# Mutational analysis of a helical minibinder against a DUF3575 protein

The target was a DUF3575 domain-containing protein from Flavobacteriia. Its binding site lay across a series of β-strands and adjoining loops, where glycines sat among hydrophobic side chains and a few polar ones.

Target sequence: MKKLLIVITMFISSFSQAQQEISVDLGDALAMKTLELTYEYYINPQSSIGVSALFNFEGRTSDFRYNEDRMITPFFRHYFTNNQNWNYFGEVFLGVNTGEDEVEIDGVKSYEDYTDGALGVSIGSKYVSSGGFVVAIHGGIGRNMFGSASPIIVPRVGVNLGYRF

The binder was an 80-residue design that met this site with two helices.

Starting sequence: SDEEERNKEALKLFLAVAELNLKMLKKDLEAARKKMRRRRRSGGKRSKDDEEEDEELEARLMMMIMIVKMMKAFLKFLGQ

Folding the sequences together gives this model.
């Protein structure tokens, strides 16, 4: 017990020594009734790892919604420039997603639950002010790899506002 | 420089993942088109759902092709 607590404390202390960001995707929130929160940890000046958590609040009957209800998306990002303004990045991600998809069996419409993992790529651009405010835009797609009831394509887009600390 | 080399390595990783997705999307589109051909042989008409699925898969395929092309162009730019 005490040794595990020491290891956890050392692990947490390592995170506090590096730049980190938290952000919210306001684009999806305003356009799609979908909340996405992102935590990003820079492992060096050009690269980061992180995780996004997506929660879709849009009604199932809406024609303008994402298919997934929930998604947890670990990712790796690499920043190709180091300007004082906007910097471009690429990203690979694995979106573990759940939802319901409409199926029709013998003329009867129903919803079938799914859980899948989407492997994909995205590109984006990020601005970080001298005060630590973050603005980012990104877009990409992944392909669900494992299920039969899931949609094949999973979009990953957003306009993020956040803070670097 | 180390920065340029890290950029090239990262872009190669991103390109590899994108090309895998492109390969799989091409297979998905071919499978959907084979499904439509089998329905026509058995006397069934194409449904709107089949047409919409094919159109969506083709649109996603074109998007992934564009992403791969952009990444290849950027890799070439970095290599100069």
């Amino acid at each position: 017990m005490k040794k595990l607590l020491i290891v956890i404390t050392m692990f947490i202390s390592s995170f506090s020594q590096a730049q980190q960001e938290i952000s919210v995707d306001l684009g999806d929130a305003l356009a799609m009734k979908t909340l996405e929160l992102t935590y990003e940890y820079y492992i060096n000046p050009q690269s980061s790892i992180g995780v996004s958590a997506l929660f879709n609040f849009e009604g199932r009957t809406s024609d303008f919604r994402y298919n997934e209800d929930r998604m947890i998306t670990p990712f790796f990002r690499h920043y190709f420039t180091n300007n004082q303004n906007w910097n471009y990045f690429g990203e690979v991600f694995l979106g573990v997603n759940t939802g319901e998809d409409e199926v029709e069996i013998d003329g009867v419409k129903s919803y079938e639950d799914y859980t899948d993992g989407a492997l994909g790529v995205s590109i984006g651009s990020k601005y970080v002010s001298s005060g630590g405010f973050v603005v980012a835009i990104h877009g990409g797609i992944g392909r669900n790899m494992f299920g039969s009831a899931s949609p094949i394509i999973v979009p990953r887009v957003g306009v993020n506002l956040g803070y670097r600390f | 420089s180390d920065e340029e080399e890290r950029n090239k390595e990262a872009l190669k990783l991103f390109l590899a993942v994108a090309e895998l997705n492109l390969k799989m999307l091409k297979k998905d589109l071919e499978a959907a088109r084979k499904k439509m051909r089998r329905r026509r042989r058995s006397g069934g008409k194409r449904s709107k759902d089949d047409e919409e699925e094919d159109e969506e898969l083709e649109a996603r395929l074109m998007m992934m092709i564009m992403i791969v092309k952009m990444m290849k162009a950027f890799l070439k730019f970095l290599g100069q």

All structures and changes in binding described here were predicted by computation, and none was measured. Each mutant was built on, and compared with, the best design so far, termed the baseline.

## Helix 1 and the polar contacts

The first mutant carried L20K, at a helix 1 leucine that only grazed target L119. Predicted affinity was lower, and leucine was retained. The complex could not be modelled reliably, perhaps because a charge was poorly tolerated beside the hydrophobic strand surface.

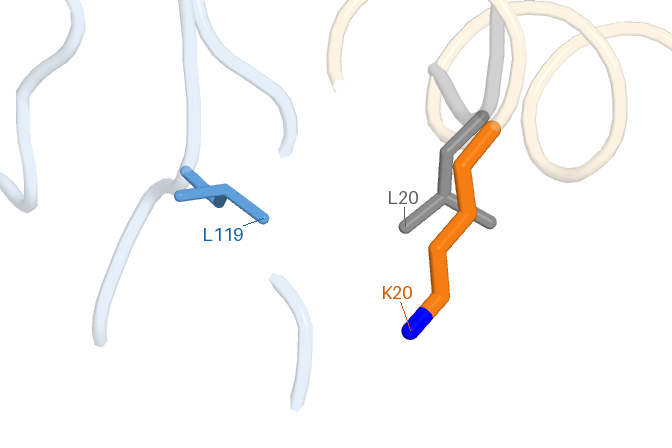
L20K overlaid on the baseline pose near target L119, with the old side chain in gray, the new one in orange and target residues in blue. Each close-up shows one of several predicted models, with close polar atoms joined by dashes; the text counts only contacts that most of the models share.

The next mutant combined R6H, L11A and D49K. In helix 1, R6 brushed target Q46 and H78, and L11 lay against target F80; D49 in helix 2 had no steady partner. This combination came out ahead in the prediction and became the baseline. K49 formed a salt bridge with target D101 and a hydrogen bond to the backbone of target E102. H6 remained peripheral, while A11 largely withdrew from target F80 and binder A10 gained contact with it. Either the new charge pair or the repacking may have helped, but they were not separated.

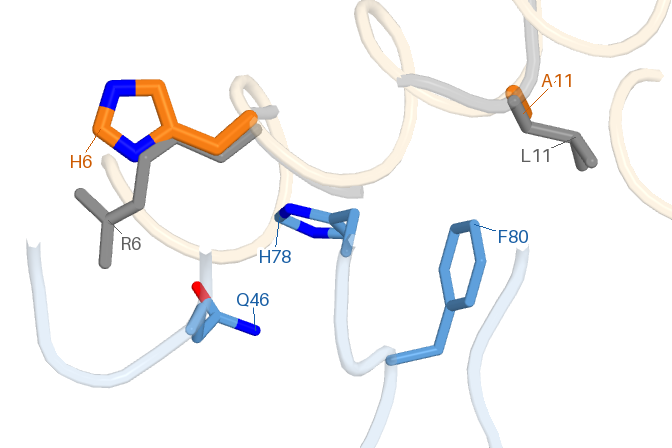
R6H and L11A with target Q46, H78 and F80.

H6Q and N7L altered the peripheral histidine and its neighbour, an asparagine that hydrogen-bonded to target Q46 and H78 and rested on F80. The pair was expected to reduce affinity greatly and was discarded. No dependable binding arrangement emerged. Leucine's inability to form side-chain hydrogen bonds was a plausible cause, although H6Q could have contributed.

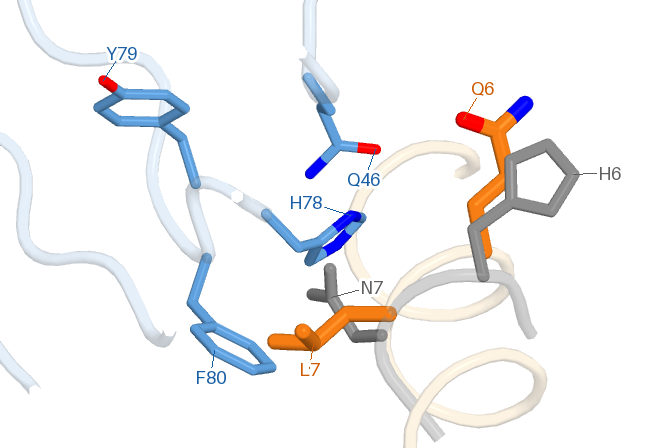
N7L and H6Q overlaid on the baseline pose, with target Q46, H78, Y79 and F80.

D28Q was paired with R60V. D28 in helix 1 formed a salt bridge with target R143 and touched I152, while R60 in helix 2 leaned on target I153. The mutant came out far behind in the prediction, leaving the baseline unchanged. Its placement was uncertain, possibly because neutral glutamine could not preserve the charge pair.

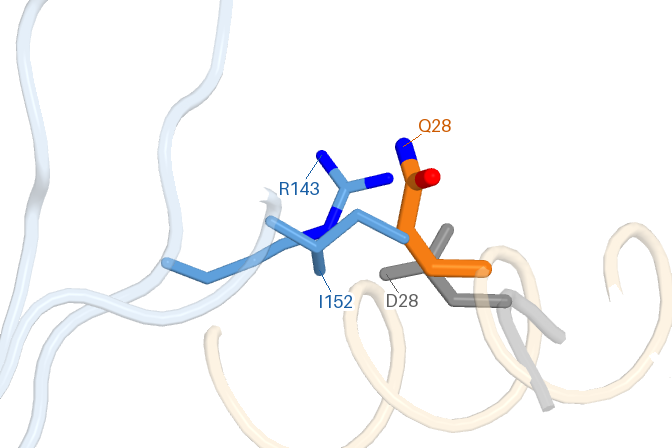
D28Q overlaid on the baseline pose, with target R143 and I152.

N7F alone replaced the asparagine contacting target Q46, H78 and F80. Predicted affinity was much lower, and the mutation was dropped. With no reliable complex for either hydrophobic replacement, position 7 appeared to need a compact hydrogen-bonding side chain, despite the aromatic target residues nearby.

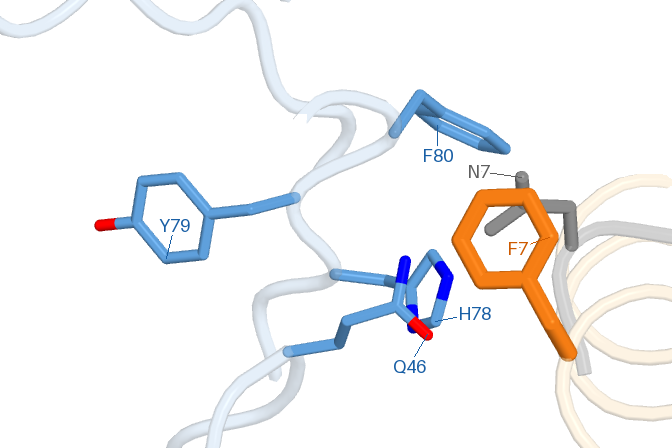
N7F overlaid on the baseline pose, with target Q46, H78, Y79 and F80.

D28N exchanged the carboxylate facing target R143 and I152 for an amide of almost the same size. It was expected to reduce affinity sharply, so aspartate stayed. The binder again lacked a well-defined position. Because shape was nearly conserved, the negative charge was probably what mattered.

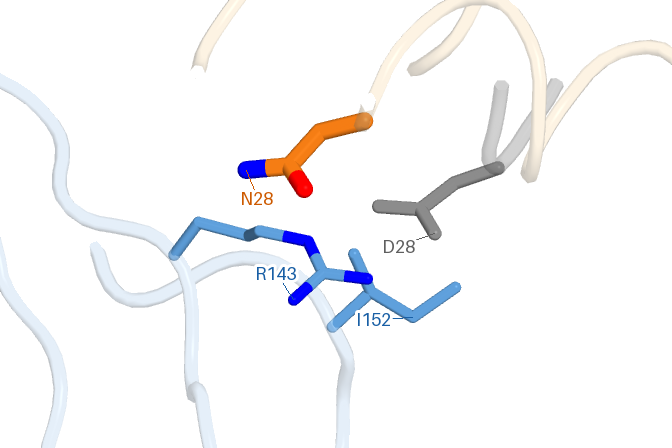
D28N overlaid on the baseline pose, with target R143 and I152.

## Helix 1 along the strand surface

E3I, L13F and M24Q were introduced together. E3 had contacted target Q46, L13 target F76 and V92, and M24 target R143. In the prediction this mutant fell far behind, and it was set aside. It gave no trustworthy structure, so crowding by the new ring could not be distinguished from effects at the other two positions.

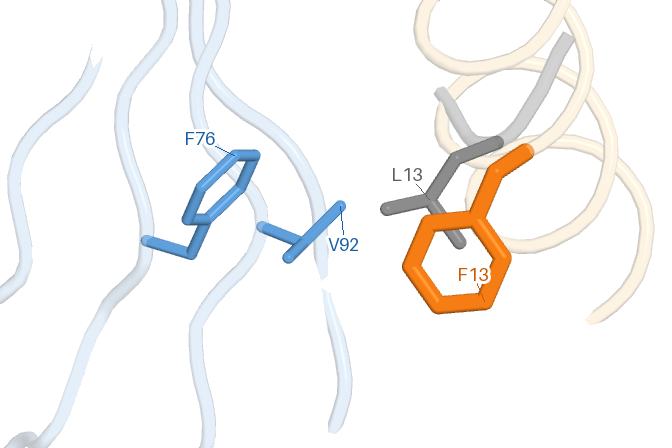
L13F overlaid on the baseline pose, with target F76 and V92.

Another mutant carried F14Y, D28S and E56D. F14 covered target F76, H78, F80, G90, E91 and V92, D28 paired with target R143, and E56 in helix 2 made no lasting contact. Predicted affinity was far lower, and none of the mutations was kept. The binding geometry was unresolved. Losing the charge at position 28 could have sufficed, although burying a tyrosine hydroxyl may have added a penalty.

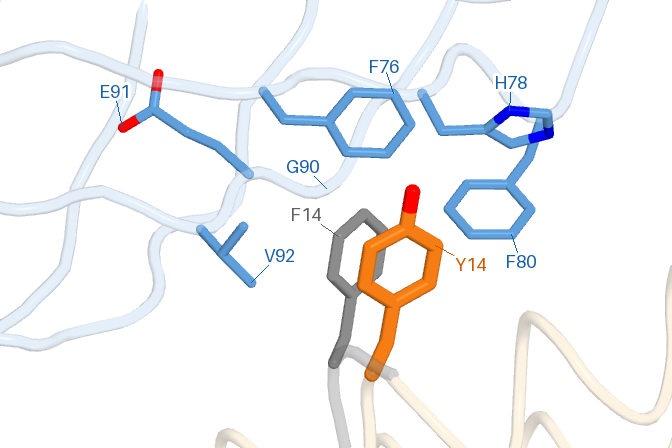
F14Y overlaid on the baseline pose, with target F76, H78, F80, G90, E91 and V92.

L25F enlarged a helix 1 side chain that sat against target I153. The mutation was expected to enhance affinity and entered the baseline. The ring reached target R143 and I152 as well as I153, and binder K49 gained a salt bridge with target E104. Broader packing plausibly helped, at least in this sequence background.

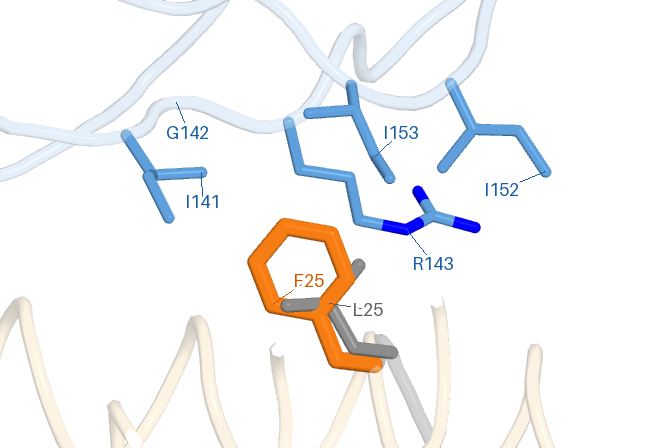
L25F with target I141, G142, R143, I152 and I153.

F14L and N21L changed the middle of helix 1, where F14 covered the patch around target G90 and N21 hydrogen-bonded to the backbone of target L119. This mutant came out far ahead in the prediction and became the baseline. L14 kept target F80, G90, E91 and V92 but gave up F76 and H78, while L21 settled onto target G120 and V121. In helix 2, V68 gained contact with target I141 and L75 with target I123, although K49 now lay near the like-charged target K109. Because glycine has no side chain, target G120 may have offered a hollow that leucine filled, seating both helices more closely. This mutant alone could not apportion the gain.

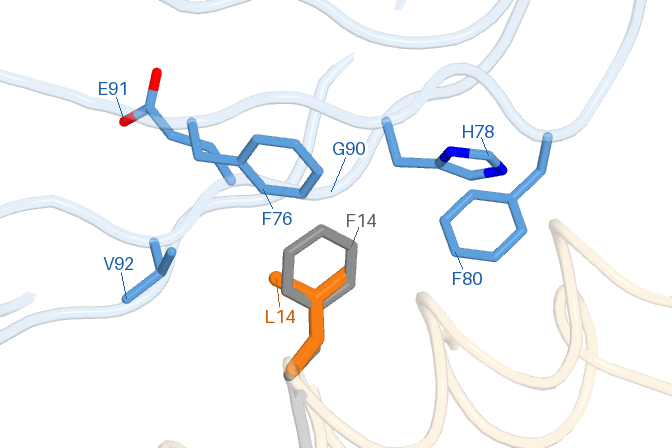
F14L with target F76, H78, F80, G90, E91 and V92.

## Helix 2 and the interface margin

E56D, now made alone, shortened an acidic side chain with no steady target partner. Predicted affinity was essentially unchanged, and the baseline stood. D56 likewise stayed out of the interface, suggesting that it had contributed little to the earlier loss with F14Y and D28S.

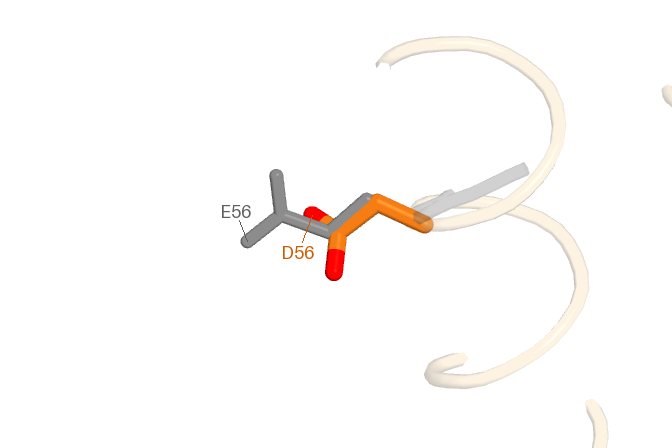
E56D, with no target residue near enough to be drawn.

E55K and L78I combined a charge reversal at a residue lacking stable target contacts with a change to the leucine touching target F80 and Y88. The mutant came out about level in the prediction and was not adopted. K55 found no partner, and I78 kept only target F80, so its contact with Y88 seemed dispensable.

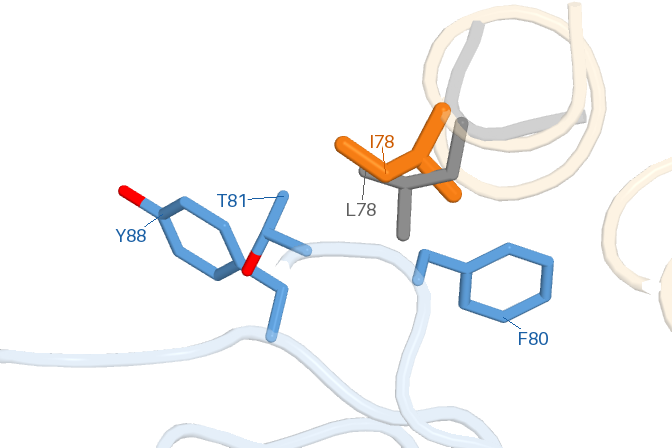
L78I with target F80, T81 and Y88.

## The patches around target G90 and I141

L14F restored the aromatic residue where leucine met target F80, G90, E91 and V92, while the accompanying K26R changed a helix 1 residue outside the interface. No appreciable change in affinity was predicted, and the baseline was retained. F14 regained target F76 and H78. Elsewhere, binder D28 picked up target I152 and M71 target G140, while V17 lost target V121. The apparent equivalence of leucine and phenylalanine pointed to N21L as the main source of the earlier large gain, provided K26R was neutral.

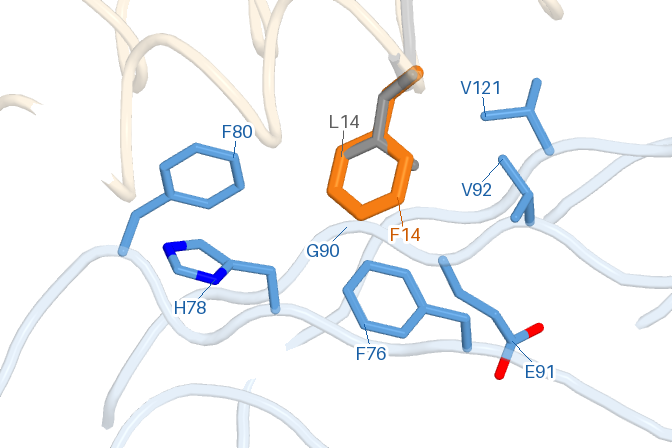
L14F with target F76, H78, F80, G90, E91, V92 and V121.

F25W and V68M enlarged two residues that shared target I141, with F25 also touching target R143 and I152. Together they were expected neither to enhance nor to reduce affinity, and they were not carried forward. W25 exchanged target I152 for G142, M68 added target V121, and binder L21 shifted from target V121 to L119. The extra bulk apparently redistributed the packing without improving it.

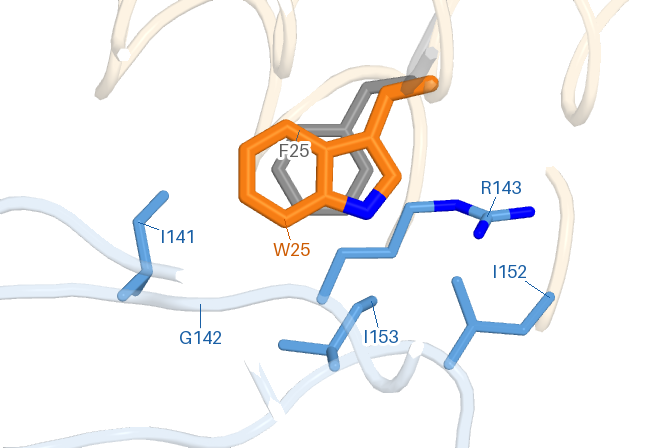
F25W with target I141, G142, R143, I152 and I153.

F25L and R60Q removed the ring lying on target I141, R143 and I152 and an arginine that by now only skimmed target I153. Predicted affinity was about the same, and the baseline remained. L25 touched all of these residues only lightly, Q60 stayed marginal, and binder M71 gained target G140. The contacts did not explain why losing the ring cost so little; its advantage may have faded once L21 was present, or been offset by R60Q.

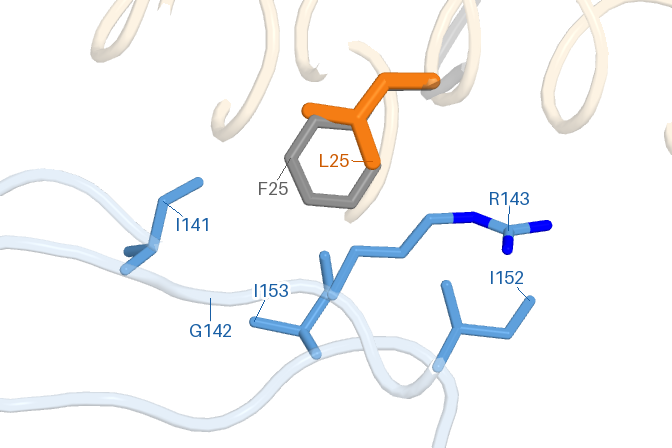
F25L with target I141, G142, R143, I152 and I153.

## The interface as a whole

The best design was the baseline established by F14L and N21L, which also carried R6H, L11A, L25F and D49K. Its predicted affinity was far higher than that of the starting design, and its interface was modelled with confidence.

Final sequence: SDEEEHNKEAAKLLLAVAELLLKMFKKDLEAARKKMRRRRRSGGKRSKKDEEEDEELEARLMMMIMIVKMMKAFLKFLGQ

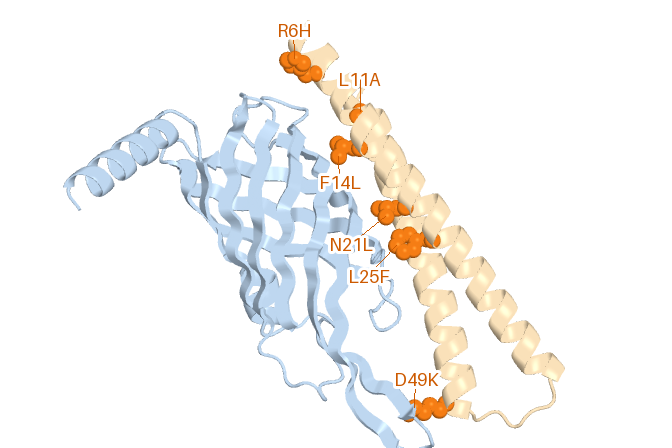
The final complex, with the target in pale blue, the binder in pale orange and side chains that differ from the start as orange spheres.

The predictions favored a hydrophobic stripe on helix 1, held between two polar anchors. One anchor was a compact hydrogen-bonding residue, binder N7, facing target Q46, H78 and the F80 backbone. The other was a negative charge, binder D28, opposite target R143. Between them, binder L13, L14, V17 and L21 covered the strands, with leucine over target G120 and V121 probably the most valuable addition. On helix 2, M64, I67, V68, M71, F74, L75 and L78 extended the nonpolar surface across target I141, I123, Y88 and F80.

Side-chain size appeared flexible at several binder positions. In the final background, and alongside other mutations, position 14 accepted leucine or phenylalanine, position 25 either of these or tryptophan, position 68 valine or methionine, and position 78 leucine or isoleucine. The predictions disfavored hydrophobic replacement of N7, neutralization of D28 and lysine at position 20, whereas L13F and F14Y were suspect only as members of unfavorable combinations.